# Editing an antibody against a diguanylate cyclase

The starting design was an antibody Fv set against a diguanylate cyclase from Gammaproteobacteria, with its heavy chain making nearly all the contacts. Nothing was measured in a lab: the structures were modelled, and each effect was judged from the predicted interface.

Target: MLDIDHFKKINDTYGHLEGDRVLKKLGQLLISQSEKTDLVSRFVGEEFLIFRPNTNRDDMLLFCKKLHVLMADIVIGTISLKGSIGVSFFSERMTFDDVFTQADSALYNAKELGRNRTEIYSNN

Starting design: VH: EVQLLESGGGLVQPGGSLRLSCAASGFDFSSYRMSWVRQAPGKGLEWVSTIGRSGDKKYDAESVKGRFTISRDNSKNTLYLQMNSLRAEDTAVYYCAKLKAVKIRTGAQFIFDPWGQGTLVTVSS VL: QSALTQPRSVSGSPGQSVTISCTGTRSNDISNLAVSWYQQHPGKAPKVIIYDDSKRISGVPDRFSGSKSGNTASLTISGLQAEDEADYYCSAFYDGAFLFGGGTKVTVL

In silico complex, binder last:
Amino acid sequence: MLDIDHFKKINDTYGHLEGDRVLKKLGQLLISQSEKTDLVSRFVGEEFLIFRPNTNRDDMLLFCKKLHVLMADIVIGTISLKGSIGVSFFSERMTFDDVFTQADSALYNAKELGRNRTEIYSNN
Amino acid sequence: EVQLLESGGGLVQPGGSLRLSCAASGFDFSSYRMSWVRQAPGKGLEWVSTIGRSGDKKYDAESVKGRFTISRDNSKNTLYLQMNSLRAEDTAVYYCAKLKAVKIRTGAQFIFDPWGQGTLVTVSS
Amino acid sequence: QSALTQPRSVSGSPGQSVTISCTGTRSNDISNLAVSWYQQHPGKAPKVIIYDDSKRISGVPDRFSGSKSGNTASLTISGLQAEDEADYYCSAFYDGAFLFGGGTKVTVL
């Protein structure tokens, strides 16, 4: 789960056309960094879902670090685009709603801890 | 058993205000996004508003933007809808609904599952 | 005006099939959107029966089937039974909003 930090401020400051341009650029970036088996979709407003099958924790964290660096290359006026990322991993007993909810919880934690970061869901 | 119970409906004059509540039980309320969906008598369903799990993100239908405010209190497992500047066309049964994420061919979508029983709001002189 | 177009009503005899169409408007093309379907019995809350155009929710009988072709989604109820008499709504998410069709009343003759 990826969410654009302060997207409302971008729209309020630069207008909805600029907000739409930002969403399009971020979508293109995510697709460009995707593997063939990934699913990348825009989800509710300024949120993006990336489903990557057949990965591991270390590779996913490296991917997220790369995304933060590349997002900063998207500039709006005088500021760089920033986003928060929440990550969860499937286990055999989890439903899709379970893993989605865990990623959304991790995304919330990323925002609480200062935004512009990746958090992994922890059962602790 | 997942349960959603709306309350606070009633008769109100045009221009008036009303606050709806939805009491949630049987699931971890703070983990889920919530919505209000309404249905005018004898009419179809209309999405009203959606709130993120922490309350930091709110999305409103154009027909209610600026007049209605969705909110939540996760410590009380309760969803709210503050309705101001009420109009006759706001007369409806208001349903509280939980958003459920489902995997689809192109990613994911939300569906409304489950729904509460609804509370009737009547806006009339 | 509803965001998605449905027929006002359809009817059939027990054991027959009925099909409910859901067509996007000029502003709300559903060709590339995931369509869901909700059933509402009189005096009851709606419940979701189909998502992603054709996937049934667990517990929904297989006589309910969904499909989509271009800008039109369809719900087909085969082997029509008395308990299928209800209102049916299509739904999609588009441009930040949840859209609903105007609803179709299914009458079992």

Binder residues carry H: or L: for the heavy or light chain, and unprefixed residues belong to the target. Numbering is sequential along each chain.

CDR-H3 covered a hydrophobic patch formed by Phe43, Val44, Phe51, Phe96 and Phe100, and also gripped Asp97. CDR-H1 and CDR-H2 lay along the helix running from Thr101 to Tyr108 and paired with the acidic Asp3, Glu46, Glu47 and Asp104. From the light chain, L:Phe93 rested on Val44.

## 1. H:Y59F

H:Tyr59, in CDR-H2, packed against Val44. Removing its hydroxyl left predicted affinity about the same, and the starting design remained the current lead. Phenylalanine kept the contact, suggesting that the ring was what Val44 needed.

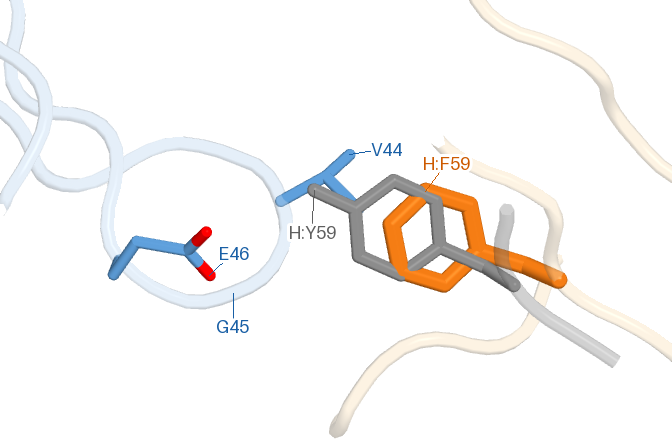
H:Y59F beside Val44, Gly45 and Glu46, with the old side chain gray, the new one orange and target residues blue. In every panel, a dashed line is a polar contact in that particular model; some don't hold up in repeat predictions, and the text doesn't count them.

## 2. H:R33H

H:Arg33, in CDR-H1, formed salt bridges with Glu47 and Asp104. Histidine brought a large predicted loss, and the model could no longer place the binder confidently. Shorter and mostly uncharged, histidine probably could not span the two carboxylates.

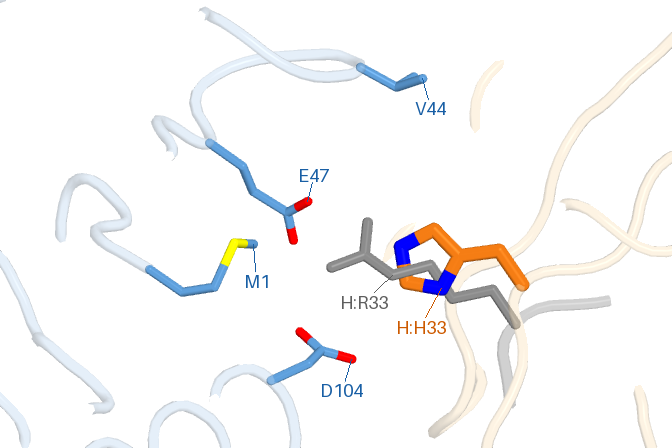
H:R33H with Met1, Val44, Glu47 and Asp104.

## 3. H:G55E

H:Gly55, in CDR-H2, had no consistent contact with the target. With glutamate, predicted affinity increased, and this mutant became the current lead. The new side chain made no lasting contact either, so the contacts did not explain the gain.

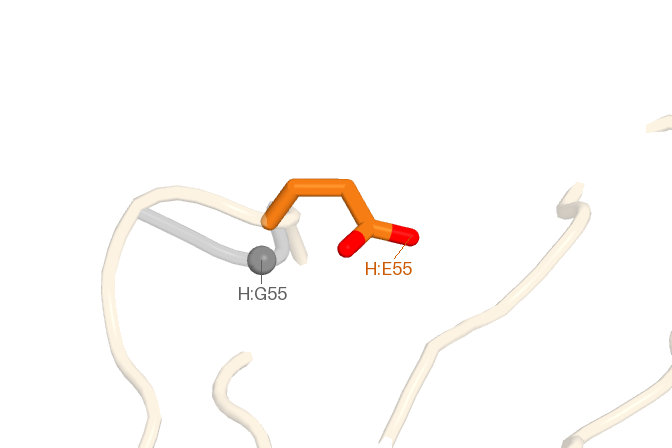
H:G55E, with no target residue near enough to draw.

## 4. H:R53K/H:S54I

In CDR-H2, H:Arg53 lay against Asp104 and Ser105, and H:Ser54 against Tyr108. The pair was predicted to be tolerated, with no real gain, and was not kept. H:Lys53 hydrogen-bonded to Ser105, while H:Ile54 still rested on Tyr108, apparently trading one workable arrangement for another.

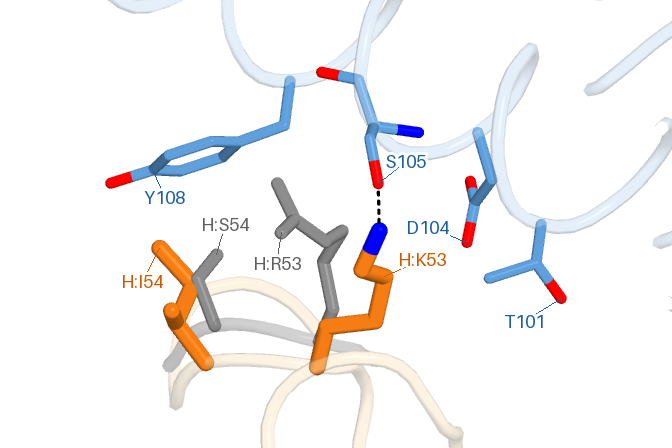
H:R53K/H:S54I with Thr101, Asp104, Ser105 and Tyr108.

## 5. H:S31H/H:R53Q

H:Ser31, in CDR-H1, only grazed Thr101, while H:Arg53 leaned on Asp104 and Ser105. Predicted binding was stronger, and both edits joined the current lead.

H:Gln53 kept the packing and added hydrogen bonds to Asp104, Ser105 and the backbone of Thr101. H:His31 brushed Thr101, Ser105 and Tyr121. An amide both donates and accepts hydrogen bonds, which may suit this polar helix face, though neither edit was tested alone.

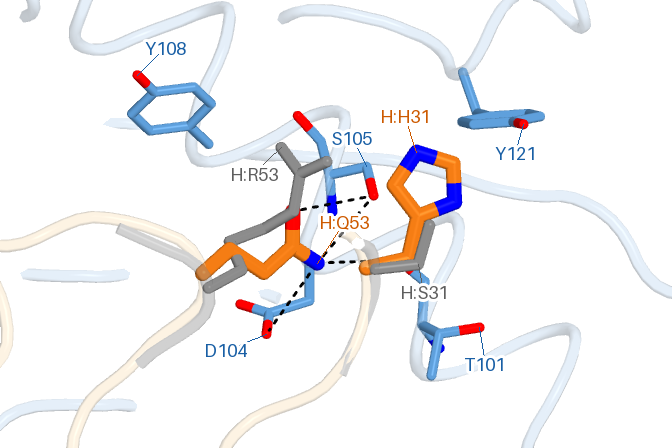
H:S31H/H:R53Q with Thr101, Asp104, Ser105, Tyr108 and Tyr121.

## 6. H:S54I/H:Y59N/H:G107R

H:Ser54 sat on Tyr108 and H:Tyr59 on Val44, while H:Gly107, in CDR-H3, skimmed the strand residues Leu39 and Ser41. Predicted affinity decreased sharply.

H:Ile54 held its contact, H:Asn59 hardly reached Val44, and H:Arg107 found no new partner. Losing the ring or replacing the glycine could each have been responsible.

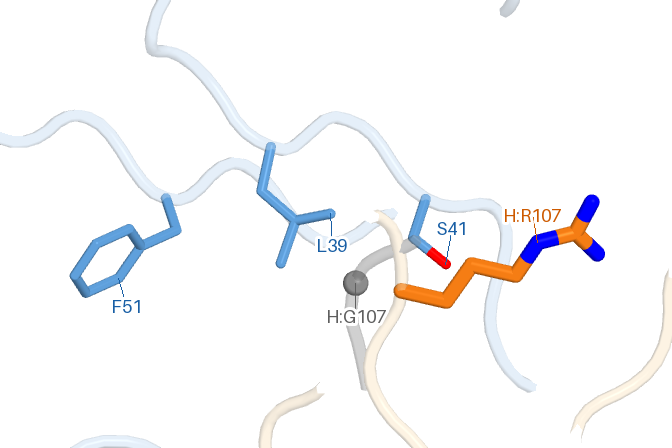
H:G107R with Leu39, Ser41 and Phe51.

## 7. H:S54T/H:K57R/H:G107D

H:Lys57, in CDR-H2, bridged to Asp3 and Glu47, close to the like-charged Lys111. H:Ser54 touched Tyr108, and H:Gly107 lay just within reach of Leu39 and Ser41. The combination was predicted to be very damaging. No reliable binding arrangement emerged, leaving no contacts from which to assign blame.

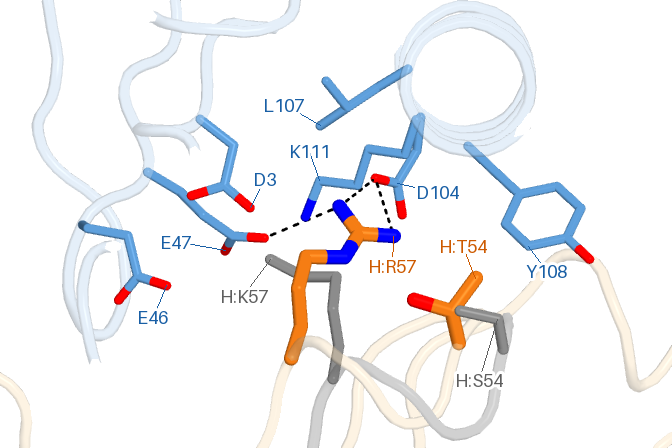
H:S54T/H:K57R with Asp3, Glu46, Glu47, Asp104, Leu107, Tyr108 and Lys111.

## 8. H:L99N

H:Leu99, in CDR-H3, did not regularly touch the target. Asparagine gave a predicted loss. It made only faint contact with Asp97, which explained little; the leucine may have supported the loop from within the antibody.

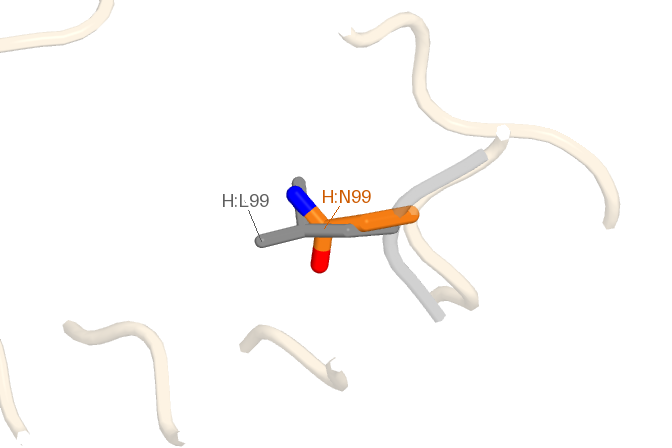
H:L99N, with no target residue close enough to show.

## 9. H:A108W

H:Ala108, in CDR-H3, nestled against Phe43 and Phe96. With tryptophan, predicted binding was weaker.

The indole hydrogen-bonded to Ser41 and packed against Phe43, Leu49, Phe96 and Phe100. L:Phe93 picked up Phe43, but H:Phe110 lost Val44. Despite its extra contacts, the bulky ring may have disturbed how the loop sat.

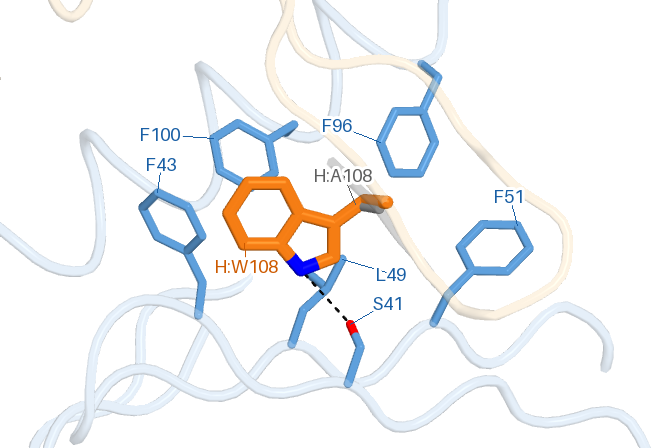
H:A108W with Ser41, Phe43, Leu49, Phe51, Phe96 and Phe100.

## 10. H:F110V

H:Phe110, in CDR-H3, spanned Phe43, Val44 and Phe100. Predicted affinity decreased when it shrank to valine. Only the Phe43 contact survived, although H:Tyr59 gained one with Gly45. Valine was probably too small to cover this part of the patch.

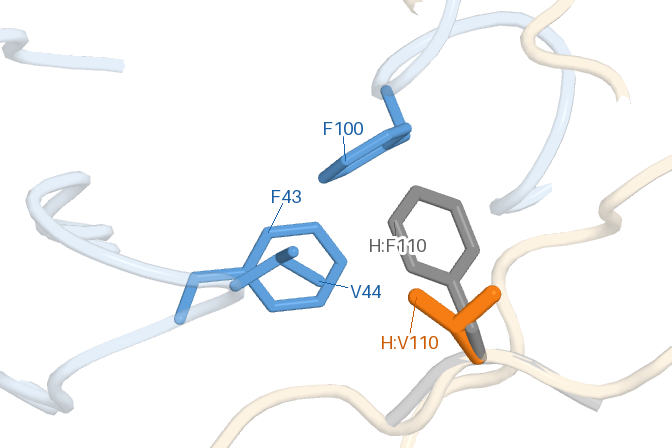
H:F110V with Phe43, Val44 and Phe100.

## 11. H:G107R

H:Gly107, in glancing contact with Leu39 and Ser41, was now changed on its own. The result was a large predicted loss, enough to account for mutant 6.

Arginine made the same faint contacts, so these offered no explanation. The loop may need glycine's backbone freedom or small size, which would also fit mutant 7.

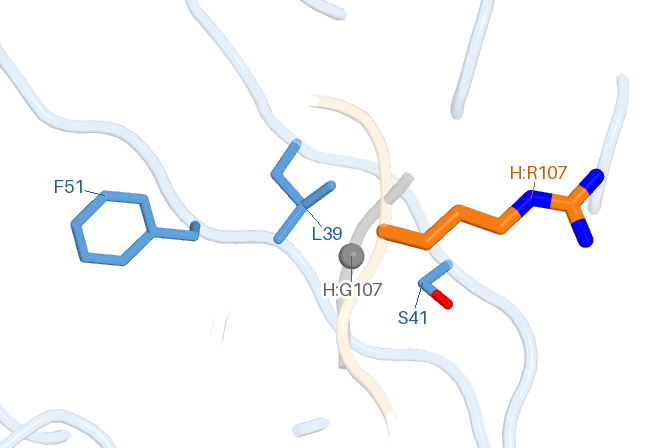
H:G107R beside Leu39, Ser41 and Phe51.

## 12. H:H31S/H:R33Y/H:Q53K

H:His31 brushed Thr101, Ser105 and Tyr121, H:Arg33 paired with Glu47 and Asp104, and H:Gln53 hydrogen-bonded along the helix. Predicted binding was far weaker.

H:Ser31 grazed only Thr101, and H:Tyr33 scarcely met the two acids. H:Lys53 formed a salt bridge with Asp104 and a hydrogen bond to Ser105, but these did not rescue the mutant. Given mutant 2, losing H:Arg33 was the likeliest cause, although undoing mutant 5 may have contributed.

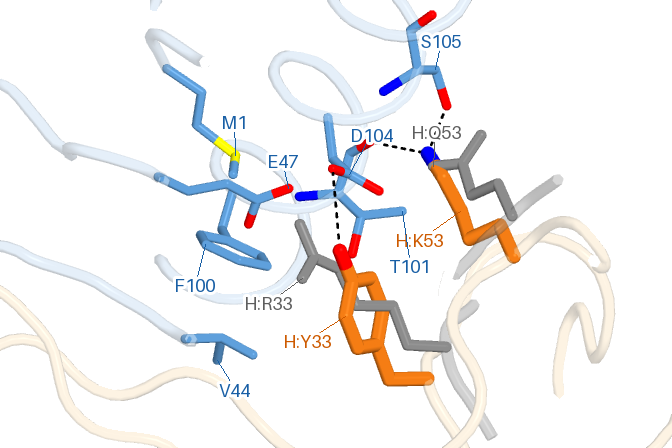
H:R33Y/H:Q53K with Met1, Val44, Glu47, Phe100, Thr101, Asp104 and Ser105.

## 13. H:Y59F

This edit returned on the current lead, where H:Tyr59 still lay on Val44. Predicted affinity was essentially unchanged, and tyrosine stayed. Phenylalanine again preserved the packing, so the hydroxyl seemed dispensable in both backgrounds.

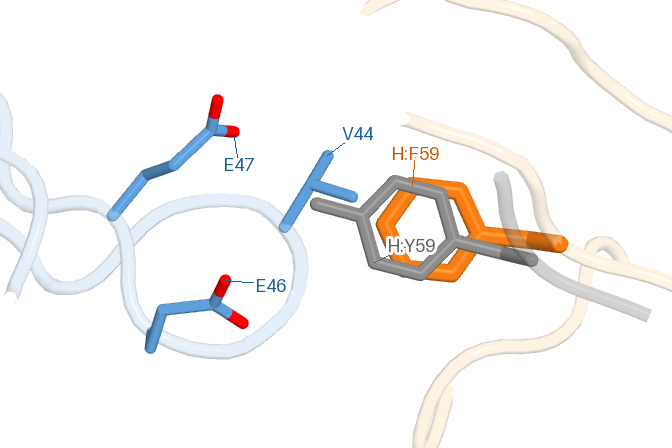
H:Y59F with Val44, Glu46 and Glu47.

## 14. H:S54T

H:Ser54 rested against Tyr108. Threonine was predicted to be tolerated but no better, and was not carried forward. It kept the contact, and H:Asp56 also settled against Tyr108. The trouble in mutant 7 therefore probably came from the other edits or their combination.

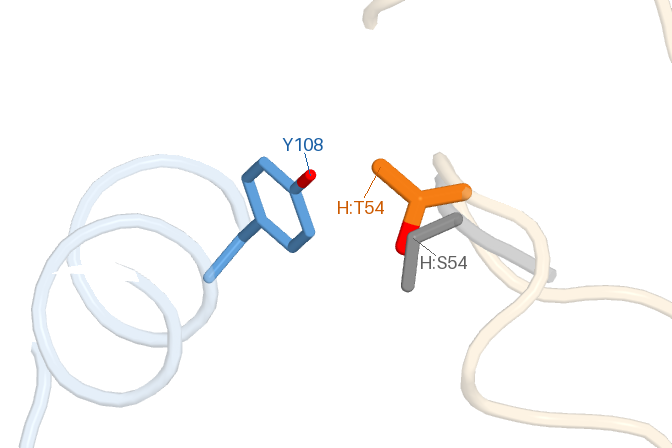
H:S54T beside Tyr108.

## 15. H:Y32H/H:Q109S/L:A97K

H:Tyr32, in CDR-H1, packed on Thr101, and H:Gln109, in CDR-H3, just reached Phe43. L:Ala97, in CDR-L3, had no regular target contact. Together the edits gave a predicted gain, and the mutant became the current lead.

The edited positions kept much the same contacts, but their surroundings shifted. L:Phe93 gained Phe43 and L:Asp95 hydrogen-bonded to the backbone of Gly45, while H:Ala108 lost Phe43 and H:Phe110 lost Val44. Closer engagement by the light chain may have helped, but no single edit could be credited.

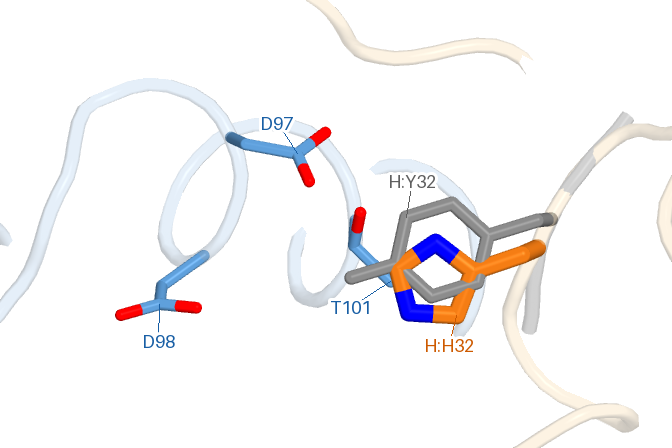
H:Y32H with Asp97, Asp98 and Thr101.

## 16. H:K98L/H:G107N/L:D95H

H:Lys98, in CDR-H3, formed a salt bridge with Asp97, and H:Gly107 skimmed Leu39, Ser41 and Phe51. L:Asp95, in CDR-L3, bonded to the Gly45 backbone. Predicted affinity decreased steeply.

H:Leu98 lost hold of the target, and L:His95 only brushed Arg42, Phe43 and Val44. H:Asn107 gained a hydrogen bond to Ser41. Breaking the salt bridge and replacing the glycine were both plausible causes.

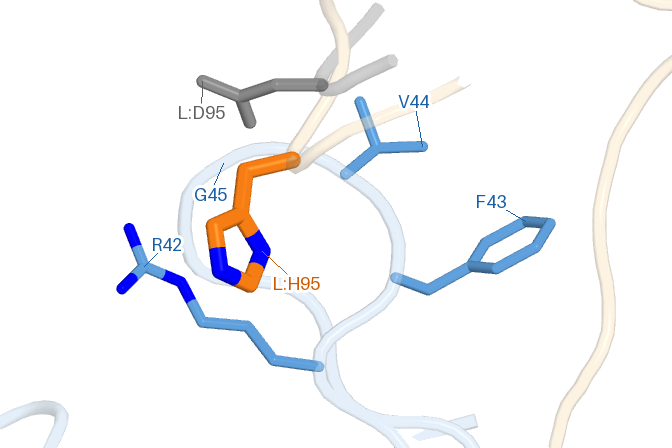
L:D95H with Arg42, Phe43, Val44 and Gly45.

## 17. H:K57H/L:F93L/L:D95L

H:Lys57 paired with Asp3, Glu46 and Glu47 near Lys111. L:Phe93 covered Phe43 and Val44, and L:Asp95 held the Gly45 backbone. Predicted binding was about as strong as before, and the current lead stood.

H:His57 packed against Glu47 and hydrogen-bonded to it, while both leucines made only light contact. H:His31 gained packing on Ser105, H:Gln53 shifted its packing from Asp104 to Tyr108, and H:Asp56 came near the like-charged Asp3. Relief of repulsion from Lys111 may have offset some losses, or the lost contacts may have mattered little.

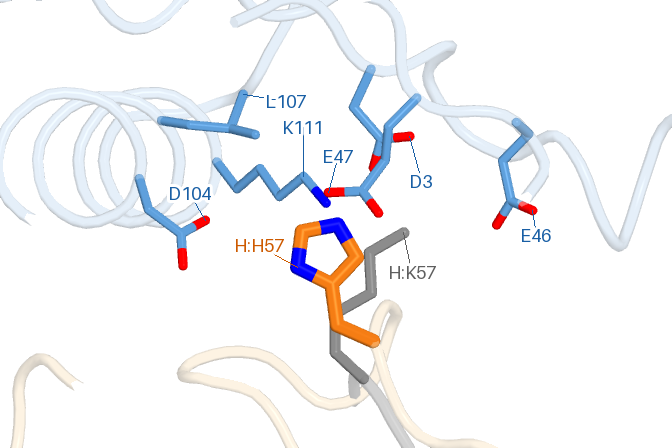
H:K57H with Asp3, Glu46, Glu47, Asp104, Leu107 and Lys111.

## The best design

Mutant 15 was the best overall, carrying H:S31H/H:Y32H/H:R53Q/H:G55E/H:Q109S/L:A97K. Its predicted binding was far stronger than the starting design's, although the modelled interface was only moderately confident.

Final design: VH: EVQLLESGGGLVQPGGSLRLSCAASGFDFSHHRMSWVRQAPGKGLEWVSTIGQSEDKKYDAESVKGRFTISRDNSKNTLYLQMNSLRAEDTAVYYCAKLKAVKIRTGASFIFDPWGQGTLVTVSS VL: QSALTQPRSVSGSPGQSVTISCTGTRSNDISNLAVSWYQQHPGKAPKVIIYDDSKRISGVPDRFSGSKSGNTASLTISGLQAEDEADYYCSAFYDGKFLFGGGTKVTVL

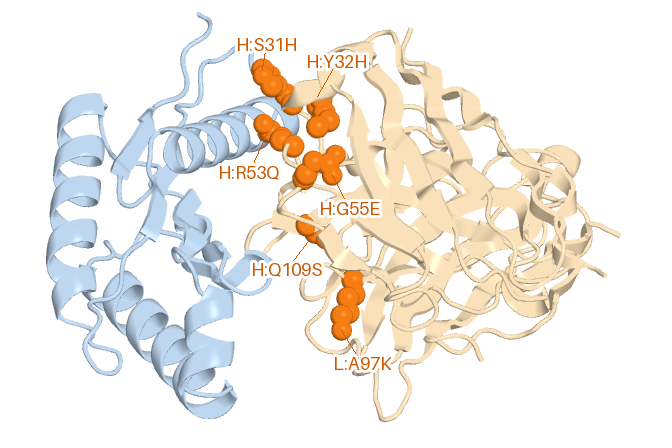
The final complex, with the target pale blue, the binder pale orange and side chains that differ from the start as orange spheres.

## What this target wants

The predictions favored a long, positively charged side chain between Glu47 and Asp104, supplied by H:Arg33. Along the neighboring helix, the best design used a hydrogen-bonding amide, H:Gln53, and histidines at H:31 and H:32, all introduced in combinations. H:Glu55 helped without an evident contact. H:Lys98 at Asp97 looked worth keeping, though it was never changed alone.

Over the hydrophobic patch, the predictions favored a large aromatic at H:110 and a small side chain at H:108, with H:Ala101 also lying on Phe96 and Phe100. Either tyrosine or phenylalanine served at H:59 against Val44. H:54 was permissive, and H:57, L:93 and L:95 tolerated one joint change.

The predictions argued against removing H:Arg33, putting tryptophan at H:108, shrinking H:Phe110 or swapping H:Leu99 for asparagine. They also favored leaving H:Gly107 alone: it hardly touched the target, yet every mutant that replaced it showed a large predicted loss.